# Designing a minibinder against a putative Novosphingobium transcriptional regulator

The target was a putative transcriptional regulator from an unclassified Novosphingobium, possibly a single domain of the protein.

Target sequence: MGTYDQNMERHSNRHLMVGVTLRGLQLLTRELGLDLFSQPALEMLFHLYAKPDGPPCSLTGLTSVSSTSERNSQRIVHRMVKEAMVRTGPDDCDGRRTIVDLTDRGRQAIDRFLDDWATSAEVLALLDRNSTSRR

Starting binder sequence: GDDDDEDDEEDDAEFDRFLRDAKRRYADDPAQYALFLKRQMDKYKRLMAELEAEDDDSEEKKKKLRRAKRKRQKAALQFLKNLLEIMKELAQ

Co-folded model of the target and the binder:
Amino acid sequence: MGTYDQNMERHSNRHLMVGVTLRGLQLLTRELGLDLFSQPALEMLFHLYAKPDGPPCSLTGLTSVSSTSERNSQRIVHRMVKEAMVRTGPDDCDGRRTIVDLTDRGRQAIDRFLDDWATSAEVLALLDRNSTSRR
Amino acid sequence: GDDDDEDDEEDDAEFDRFLRDAKRRYADDPAQYALFLKRQMDKYKRLMAELEAEDDDSEEKKKKLRRAKRKRQKAALQFLKNLLEIMKELAQ
């Protein structure tokens, strides 16, 4: 396989990767709306989604995973509450701490995104390319 | 109660081991591991729908729903992680 063929293969792989990424962005935008579609919002929402039935996530713990300032992260959490994606409340163990949880609506939105993305033609094409390349 | 928490912890550990064993089995074929994970997501989505359709409010049903939700979530997160690894490999 010459240098020209290697470049064409890399271009083809990158095209598939872009397709998967764009479909993911489309599906997330459909579930969250443009107001909540931002990197800090996604980081915090996926952090809550990945947390199993363990201790509740504190507001400080949640905002610390965000790529933006603490102040902006708290503003985004407030907006997520207004959109019924998360809820806040006092910590049962320490009433001075604020906890944040996904609502059923928030959890279901992420569930639908992952289900639809996993079954998309774009993801299936990427998986087929990976399987073929390894043969 | 506390006994339920310990049973859930054992159920979580068993499922984590199940996914790790599958990852090792498919180590040379990440696309097949991704398809395996998608089948797990589908399995627990269907189980949740079946349990929710039962006209039953028992603690046993609630326990099964809680476990199915967790397994669906774990499989979905592993699918995402594995997909990102596949994309990283293809970018090289």
């Amino acid at each position: 396989m010459g240098t020209y063929d290697q470049n064409m293969e890399r271009h083809s792989n990158r095209h598939l990767m872009v397709g998967v990424t764009l479909r993911g962005l489309q599906l997330l935008t459909r579930e969250l709306g443009l107001d909540l579609f931002s990197q800090p919002a996604l980081e915090m929402l996926f952090h809550l989604y990945a947390k199993p039935d363990g201790p509740p996530c504190s507001l400080t713990g949640l905002t610390s995973v965000s790529s933006t300032s603490e102040r902006n992260s708290q503003r985004i959490v407030h907006r997520m509450v207004k959109e019924a994606m998360v809820r806040t409340g006092p910590d049962d163990c320490d009433g001075r701490r604020t906890i944040v949880d996904l609502t059923d609506r928030g959890r279901q939105a992420i569930d639908r995104f992952l289900d639809d993305w996993a079954t998309s033609a774009e993801v299936l094409a990427l998986l087929d390319r990976n399987s073929t390349s390894r043969r | 109660g506390d006994d339920d928490d310990e049973d859930d912890e054992e159920d979580d550990a068993e499922f984590d081991r199940f996914l790790r064993d599958a990852k090792r089995r498919y180590a040379d074929d990440p696309a097949q591991y991704a398809l395996f994970l998608k089948r797990q997501m589908d399995k627990y989505k269907r189980l949740m729908a079946e349990l929710e359709a039962e006209d039953d409010d028992s603690e046993e049903k609630k326990k099964k729903l809680r476990r199915a939700k967790r397994k669906r979530q774990k499989a979905a997160l592993q699918f995402l992680k594995n997909l990102l690894e596949i994309m990283k490999e293809l970018a090289q």

Every structure and binding outcome described here was predicted by computation, and none was measured.

## Glutamine 78 to glutamate

Changing glutamine 78 to glutamate, in the binder's third helix, left predicted binding unchanged. Neither side chain made steady contact with the target, so the new charge had no evident partner. The binder's Gln73 picked up a contact with target Pro52, to no apparent benefit, and the starting design remained the running best.

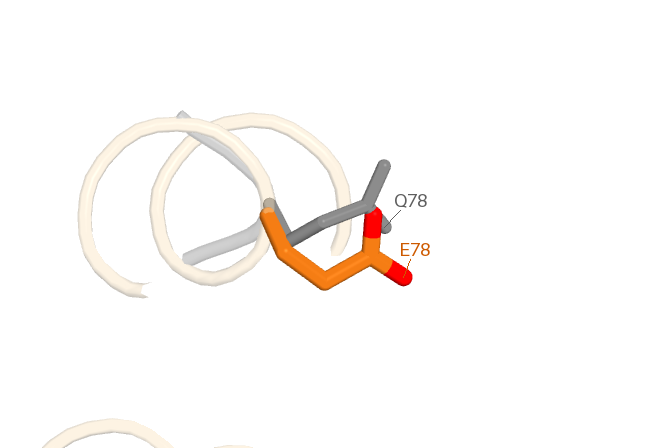
Glutamine 78 to glutamate, with the old side chain gray and the new one orange; target residues, blue in these close-ups, lie too far away to appear. Each close-up shows one of several predicted models, with close polar atoms joined by dashes; the discussion ignores those that don't recur across predictions.

## Leucine 35 to tyrosine

With leucine 35 changed to tyrosine in the second helix, the design ranked about level with the running best. Both residues rested against target Leu127. The contact evidently tolerated an aromatic ring but gained nothing from it, and leucine stayed.

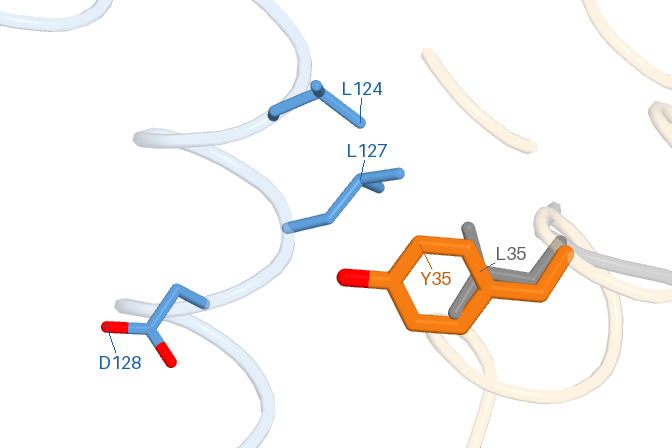
Leucine 35 to tyrosine, beside target Leu124, Leu127 and Asp128.

## Leucine 83 to methionine

Changing leucine 83 to methionine, in the third helix, improved predicted binding. Leucine had packed against target Trp117 and Val123; methionine held both and also reached Leu127. Its longer, unbranched side chain probably fitted this hydrophobic patch more fully.

Contacts shifted elsewhere too. The binder's Asp29 gained hydrogen bonds to target Thr132, while its Asp28 and Pro30 let go of Arg134 and its Arg72 stopped packing against Asp111. This design became the running best.

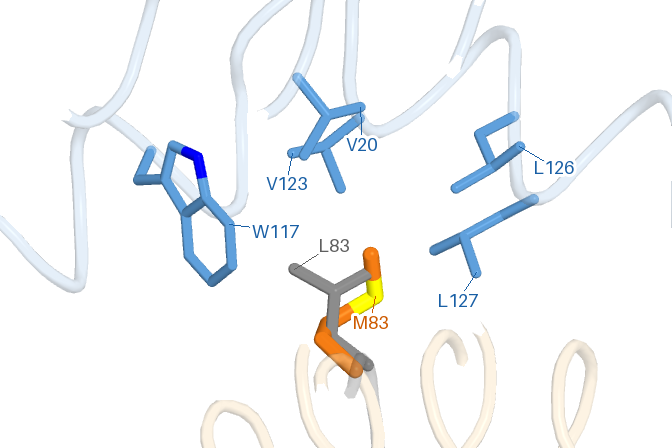
Leucine 83 to methionine, among target Val20, Trp117, Val123, Leu126 and Leu127.

## Glutamine 73 to leucine

The design with glutamine 73 changed to leucine, also in the third helix, was expected to be a weaker binder. Glutamine had lain against target Tyr49 and Arg107. Leucine kept Tyr49 but traded Arg107 for Pro52, and a polar amide plausibly suited the arginine's surroundings better.

Although the binder's Arg72 gained a salt bridge to target Asp111, its Met41, Ala76 and Leu80 lost their packing against Asp115, Leu114 and Phe46, respectively. Glutamine was retained.

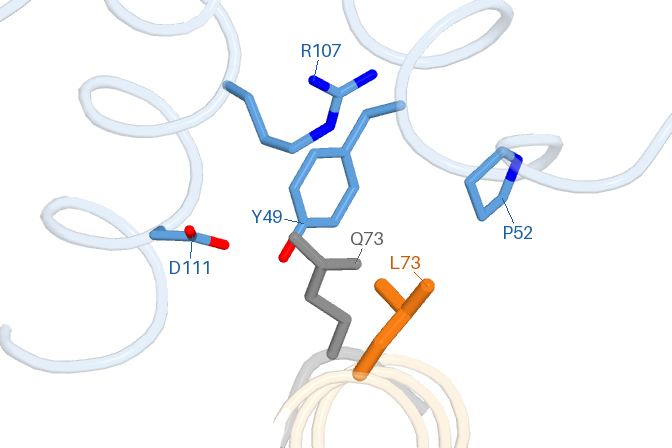
Glutamine 73 to leucine, with target Tyr49, Pro52, Arg107 and Asp111.

## Arginine 72 to histidine

One position earlier, changing arginine 72 to histidine gave a design that ranked higher. Arginine had formed a salt bridge with target Asp115. Histidine hydrogen-bonded to that aspartate and also packed against Asp111. A compact polar ring that engaged both acids may have been worth more than a long, flexible cation. His72 joined Met83 in the running best.

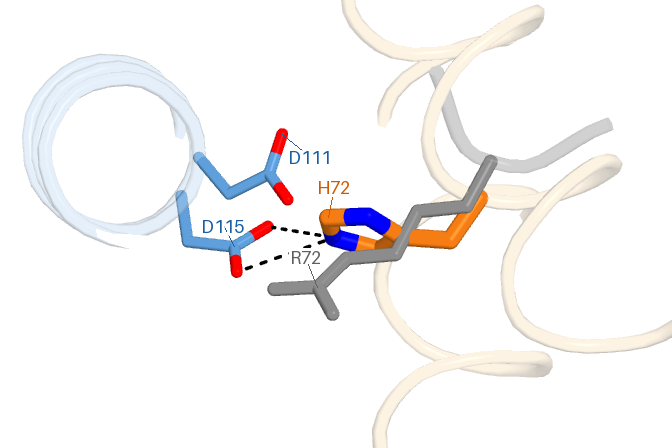
Arginine 72 to histidine, next to target Asp111 and Asp115.

## Aspartate 28 to serine

Predicted binding was essentially the same after aspartate 28, in the loop before the second helix, was changed to serine. The aspartate no longer had a steady partner on the target, and serine found none either. The change was not carried forward.

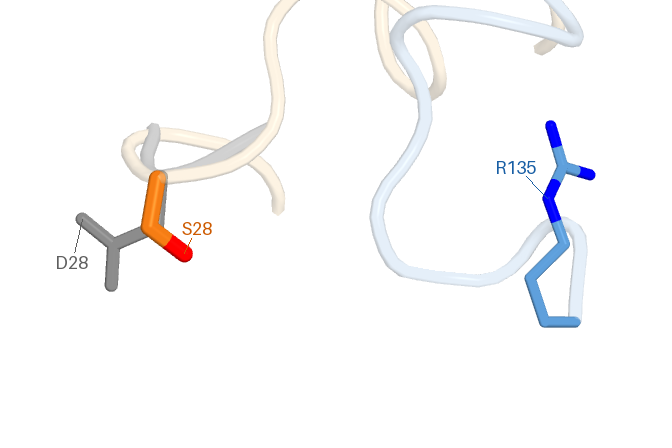
Aspartate 28 to serine, near target Arg135.

## Methionine 83 to arginine

Changing methionine 83 to arginine sharply reduced predicted binding. Methionine had nestled against target Trp117, Val123 and Leu127, whereas the arginine design could not be placed reliably on the target, leaving no new contacts to inspect. The likely difficulty was burying a charged group among hydrophobic side chains. The running best kept methionine.

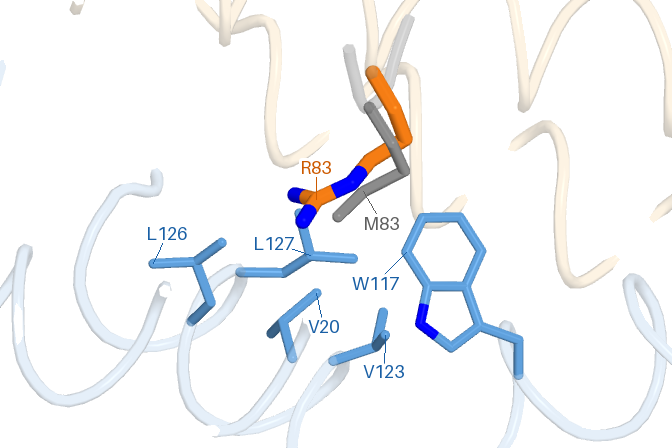
Methionine 83 to arginine, laid onto the earlier design's pose, with target Val20, Trp117, Val123, Leu126 and Leu127.

## Leucine 90 to glutamate

Near the end of the third helix, changing leucine 90 to glutamate made the design rank lower. Leucine had bridged target Asn13 and Met17 on one side and Leu126 and Asn130 on the other. Glutamate stayed with the first pair, hydrogen-bonding to Asn13, but lost the second.

That bond, and new packing by the binder's Ala31 and Phe79, apparently could not repay the cost of putting a carboxylate in a partly hydrophobic site. Leucine stayed.

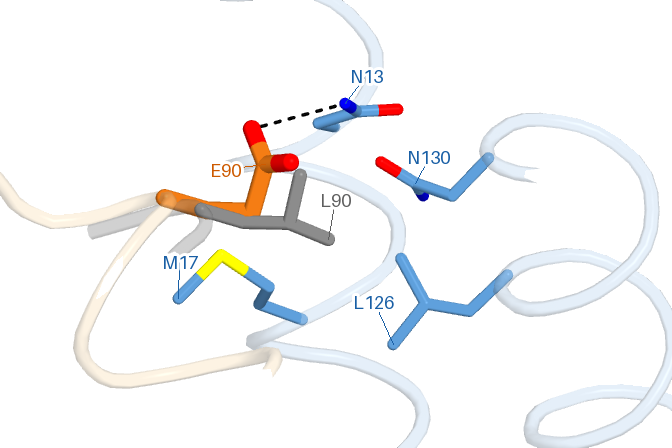
Leucine 90 to glutamate, among target Asn13, Met17, Leu126 and Asn130.

## Histidine 72 to tyrosine

Predicted binding was reduced when histidine 72 was changed to tyrosine. The larger ring still packed against target Asp111 and hydrogen-bonded to its backbone, but histidine's bond to Asp115 was gone. The binder's Asp42 also came close to Asp115, bringing like charges together. Either effect could have outweighed the packing gained by binder Ala31 and Phe79, and histidine was kept.

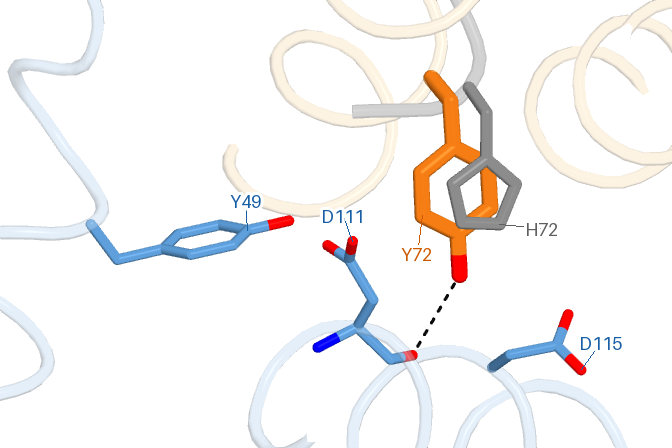
Histidine 72 to tyrosine, with target Tyr49, Asp111 and Asp115.

## Arginine 70 to tyrosine and alanine 76 to glycine

Changing arginine 70 to tyrosine and alanine 76 to glycine, both in the third helix, produced what was expected to be a stronger binder. Arg70 had formed a salt bridge with target Asp53 in the starting design but had no steady contact in the running best. Tyrosine packed against that same loop residue. Glycine, lacking alanine's methyl group, only grazed target Leu114, while the binder's Phe79 gained contact with Val123.

The ring may have supplied useful surface, or the glycine may have let the helix settle differently. Neither change was tested alone, so the credit could not be divided. Both entered the running best.

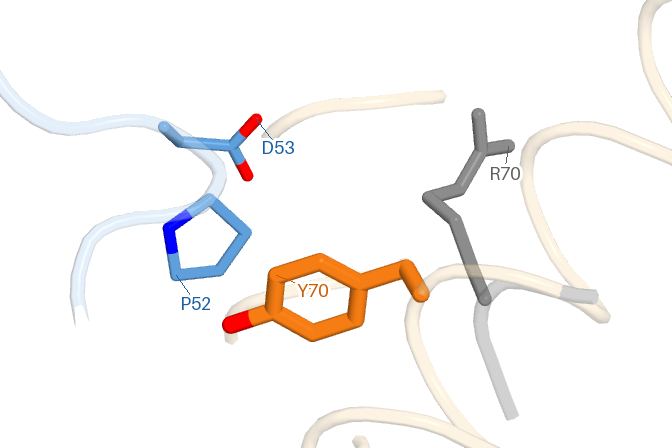
Arginine 70 to tyrosine, beside target Pro52 and Asp53.

## Leucine 35 to threonine and glutamine 73 to phenylalanine

The design combining leucine 35 to threonine with glutamine 73 to phenylalanine ranked far lower. The short threonine hardly reached target Leu127, which leucine had packed against. Phenylalanine lay against target Tyr49 and Pro52 but gave up glutamine's packing and hydrogen bond with Arg107, echoing the earlier leucine at this position.

The binder's Lys38, Tyr70 and Phe79 also lost contacts with target Leu124, Asp53 and Val123, respectively. Either change could have contributed, and neither was kept.

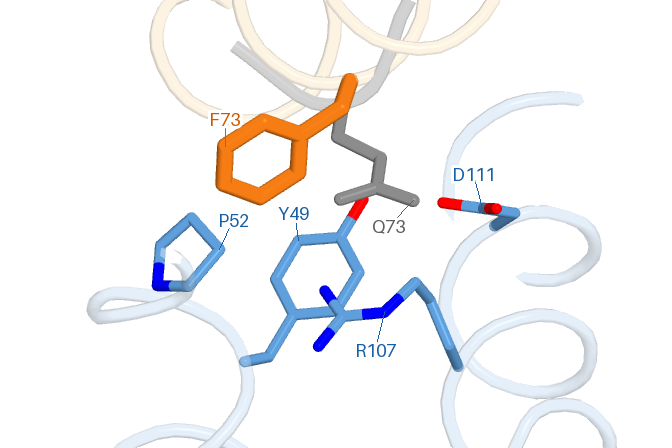
Glutamine 73 to phenylalanine, with target Tyr49, Pro52, Arg107 and Asp111.

## Leucine 77 to threonine

Predicted binding improved with the change of leucine 77 to threonine, midway along the third helix. Both side chains packed against target Ala50, so the local contacts did not explain the gain. The smaller residue perhaps allowed a closer approach to the neighboring target loop, since the binder's Lys74 now touched Pro52, although its Phe79 lost Val123. Thr77 was carried into the running best.

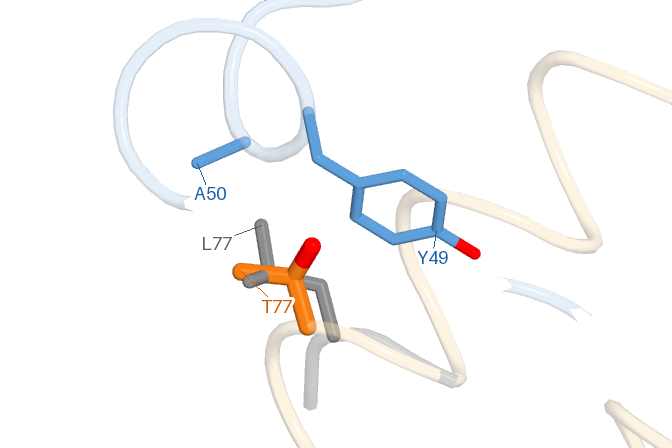
Leucine 77 to threonine, beside target Tyr49 and Ala50.

## Histidine 72 to tyrosine and leucine 90 to alanine

With histidine 72 changed to tyrosine and leucine 90 to alanine, the design was expected to be a much weaker binder. Histidine had hydrogen-bonded to both target Asp111 and Asp115; tyrosine packed against both but bonded only to Asp115. Alanine retained target Met17 while losing Asn13, Leu126 and Asn130.

The binder's Gln73 and Lys74 also slipped off target Pro52, and Gln73 lost its hydrogen bond to the Tyr49 backbone. A new salt bridge from binder Lys45 to Asp115 did not compensate. Tyrosine alone had already lowered the ranking of an earlier design, so the drop could not be assigned to alanine alone. Both changes were discarded.

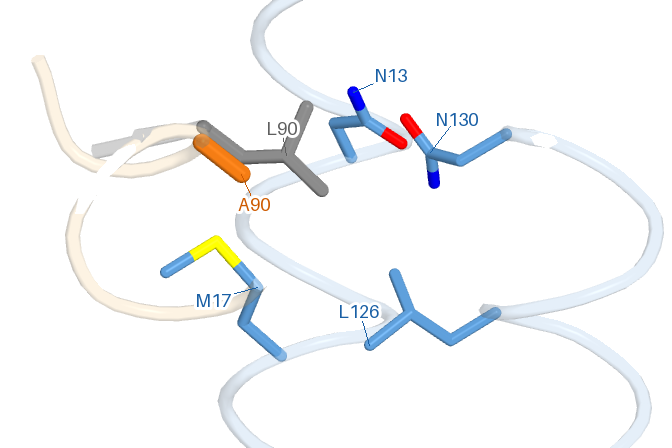
Leucine 90 to alanine, among target Asn13, Met17, Leu126 and Asn130.

## Leucine 90 to isoleucine

Changing leucine 90 to isoleucine left the ranking much as it was. Isoleucine preserved the packing against target Asn13, Met17 and Leu126 and lost only Asn130. This suggested that hydrophobic bulk reaching Leu126 mattered more than its exact branching. The running best retained leucine.

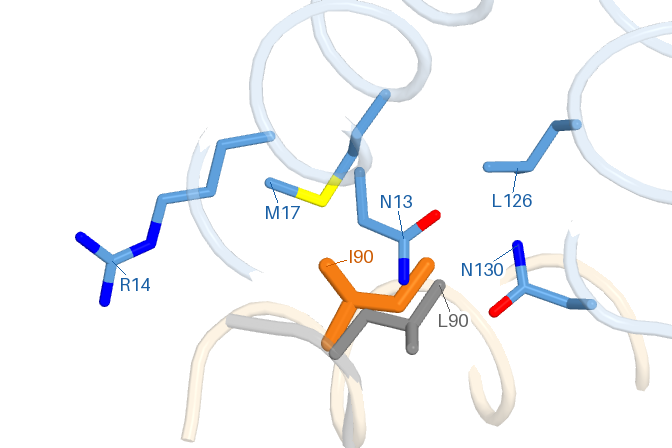
Leucine 90 to isoleucine, with target Asn13, Arg14, Met17, Leu126 and Asn130.

## Lysine 45 to arginine

In the second helix, changing lysine 45 to arginine made no appreciable difference to predicted binding. Lysine had only brushed target Asp115; arginine packed against it but formed no steady salt bridge. With the binder's His72 already bonded to that aspartate, there may have been little to add. Lysine stayed.

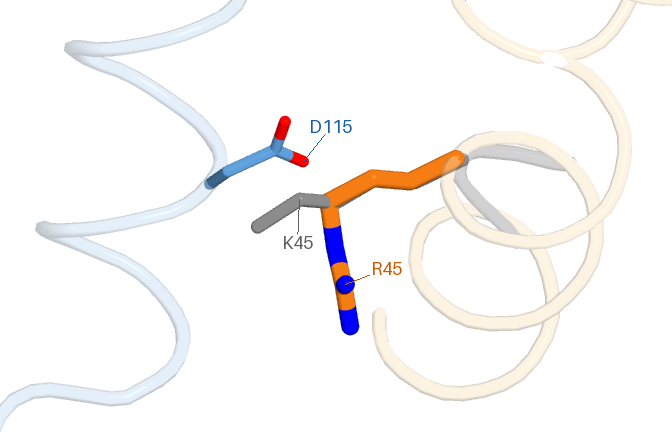
Lysine 45 to arginine, next to target Asp115.

## Alanine 91 to isoleucine

The design with alanine 91 changed to isoleucine, at the tip of the third helix, ranked alongside the running best. Alanine had skimmed target Arg14 and Met17, and isoleucine packed against Met17. Extra contact at this probably exposed edge seemed to count for little, and the change was not adopted.

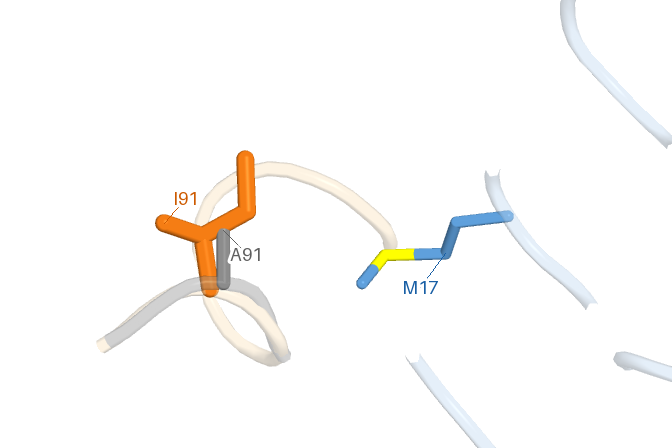
Alanine 91 to isoleucine, beside target Met17.

## The overall best design

The best design was the one that introduced Thr77, and it also carried Tyr70, His72, Gly76 and Met83. It ranked far higher than the starting design, with a confidently predicted interface.

Final binder sequence: GDDDDEDDEEDDAEFDRFLRDAKRRYADDPAQYALFLKRQMDKYKRLMAELEAEDDDSEEKKKKLRRAKYKHQKAGTQFLKNMLEIMKELAQ

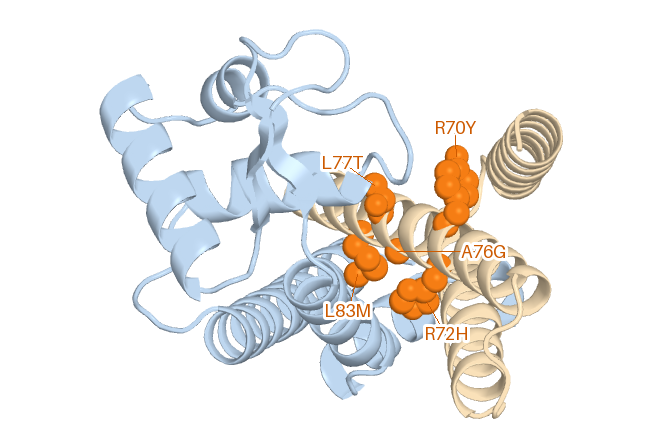
The whole final complex, with the target pale blue, the binder pale orange and the side chains that differ from the start shown as orange spheres.

## What this target wants from a binder

The predictions favored a hydrophobic face on the binder's third helix. Methionine at 83 lay against target Trp117, Val123 and Leu127, and leucine or isoleucine at 90 reached target Met17 and Leu126. Binder Phe79, Leu80 and Met87 surrounded target Trp117 in the final model, though they were never varied. On the second helix, leucine or tyrosine at 35 served equally against target Leu127.

Toward the other end of the interface, the models preferred polar side chains of moderate size: histidine at 72 for target Asp111 and Asp115, glutamine at 73 for Tyr49 and Arg107, and threonine at 77 against Ala50. Tyrosine at 70, beside target Pro52 in the final model, and glycine at 76 were supported only as a pair.

The predictions argued against arginine at 83, glutamate at 90, tyrosine in place of His72 and a hydrophobic replacement for Gln73. Shrinking residue 35 or 90 also looked risky, though each was tried only alongside another change. The changes tested at peripheral binder positions 28, 45, 78 and 91 left predicted binding about where it was.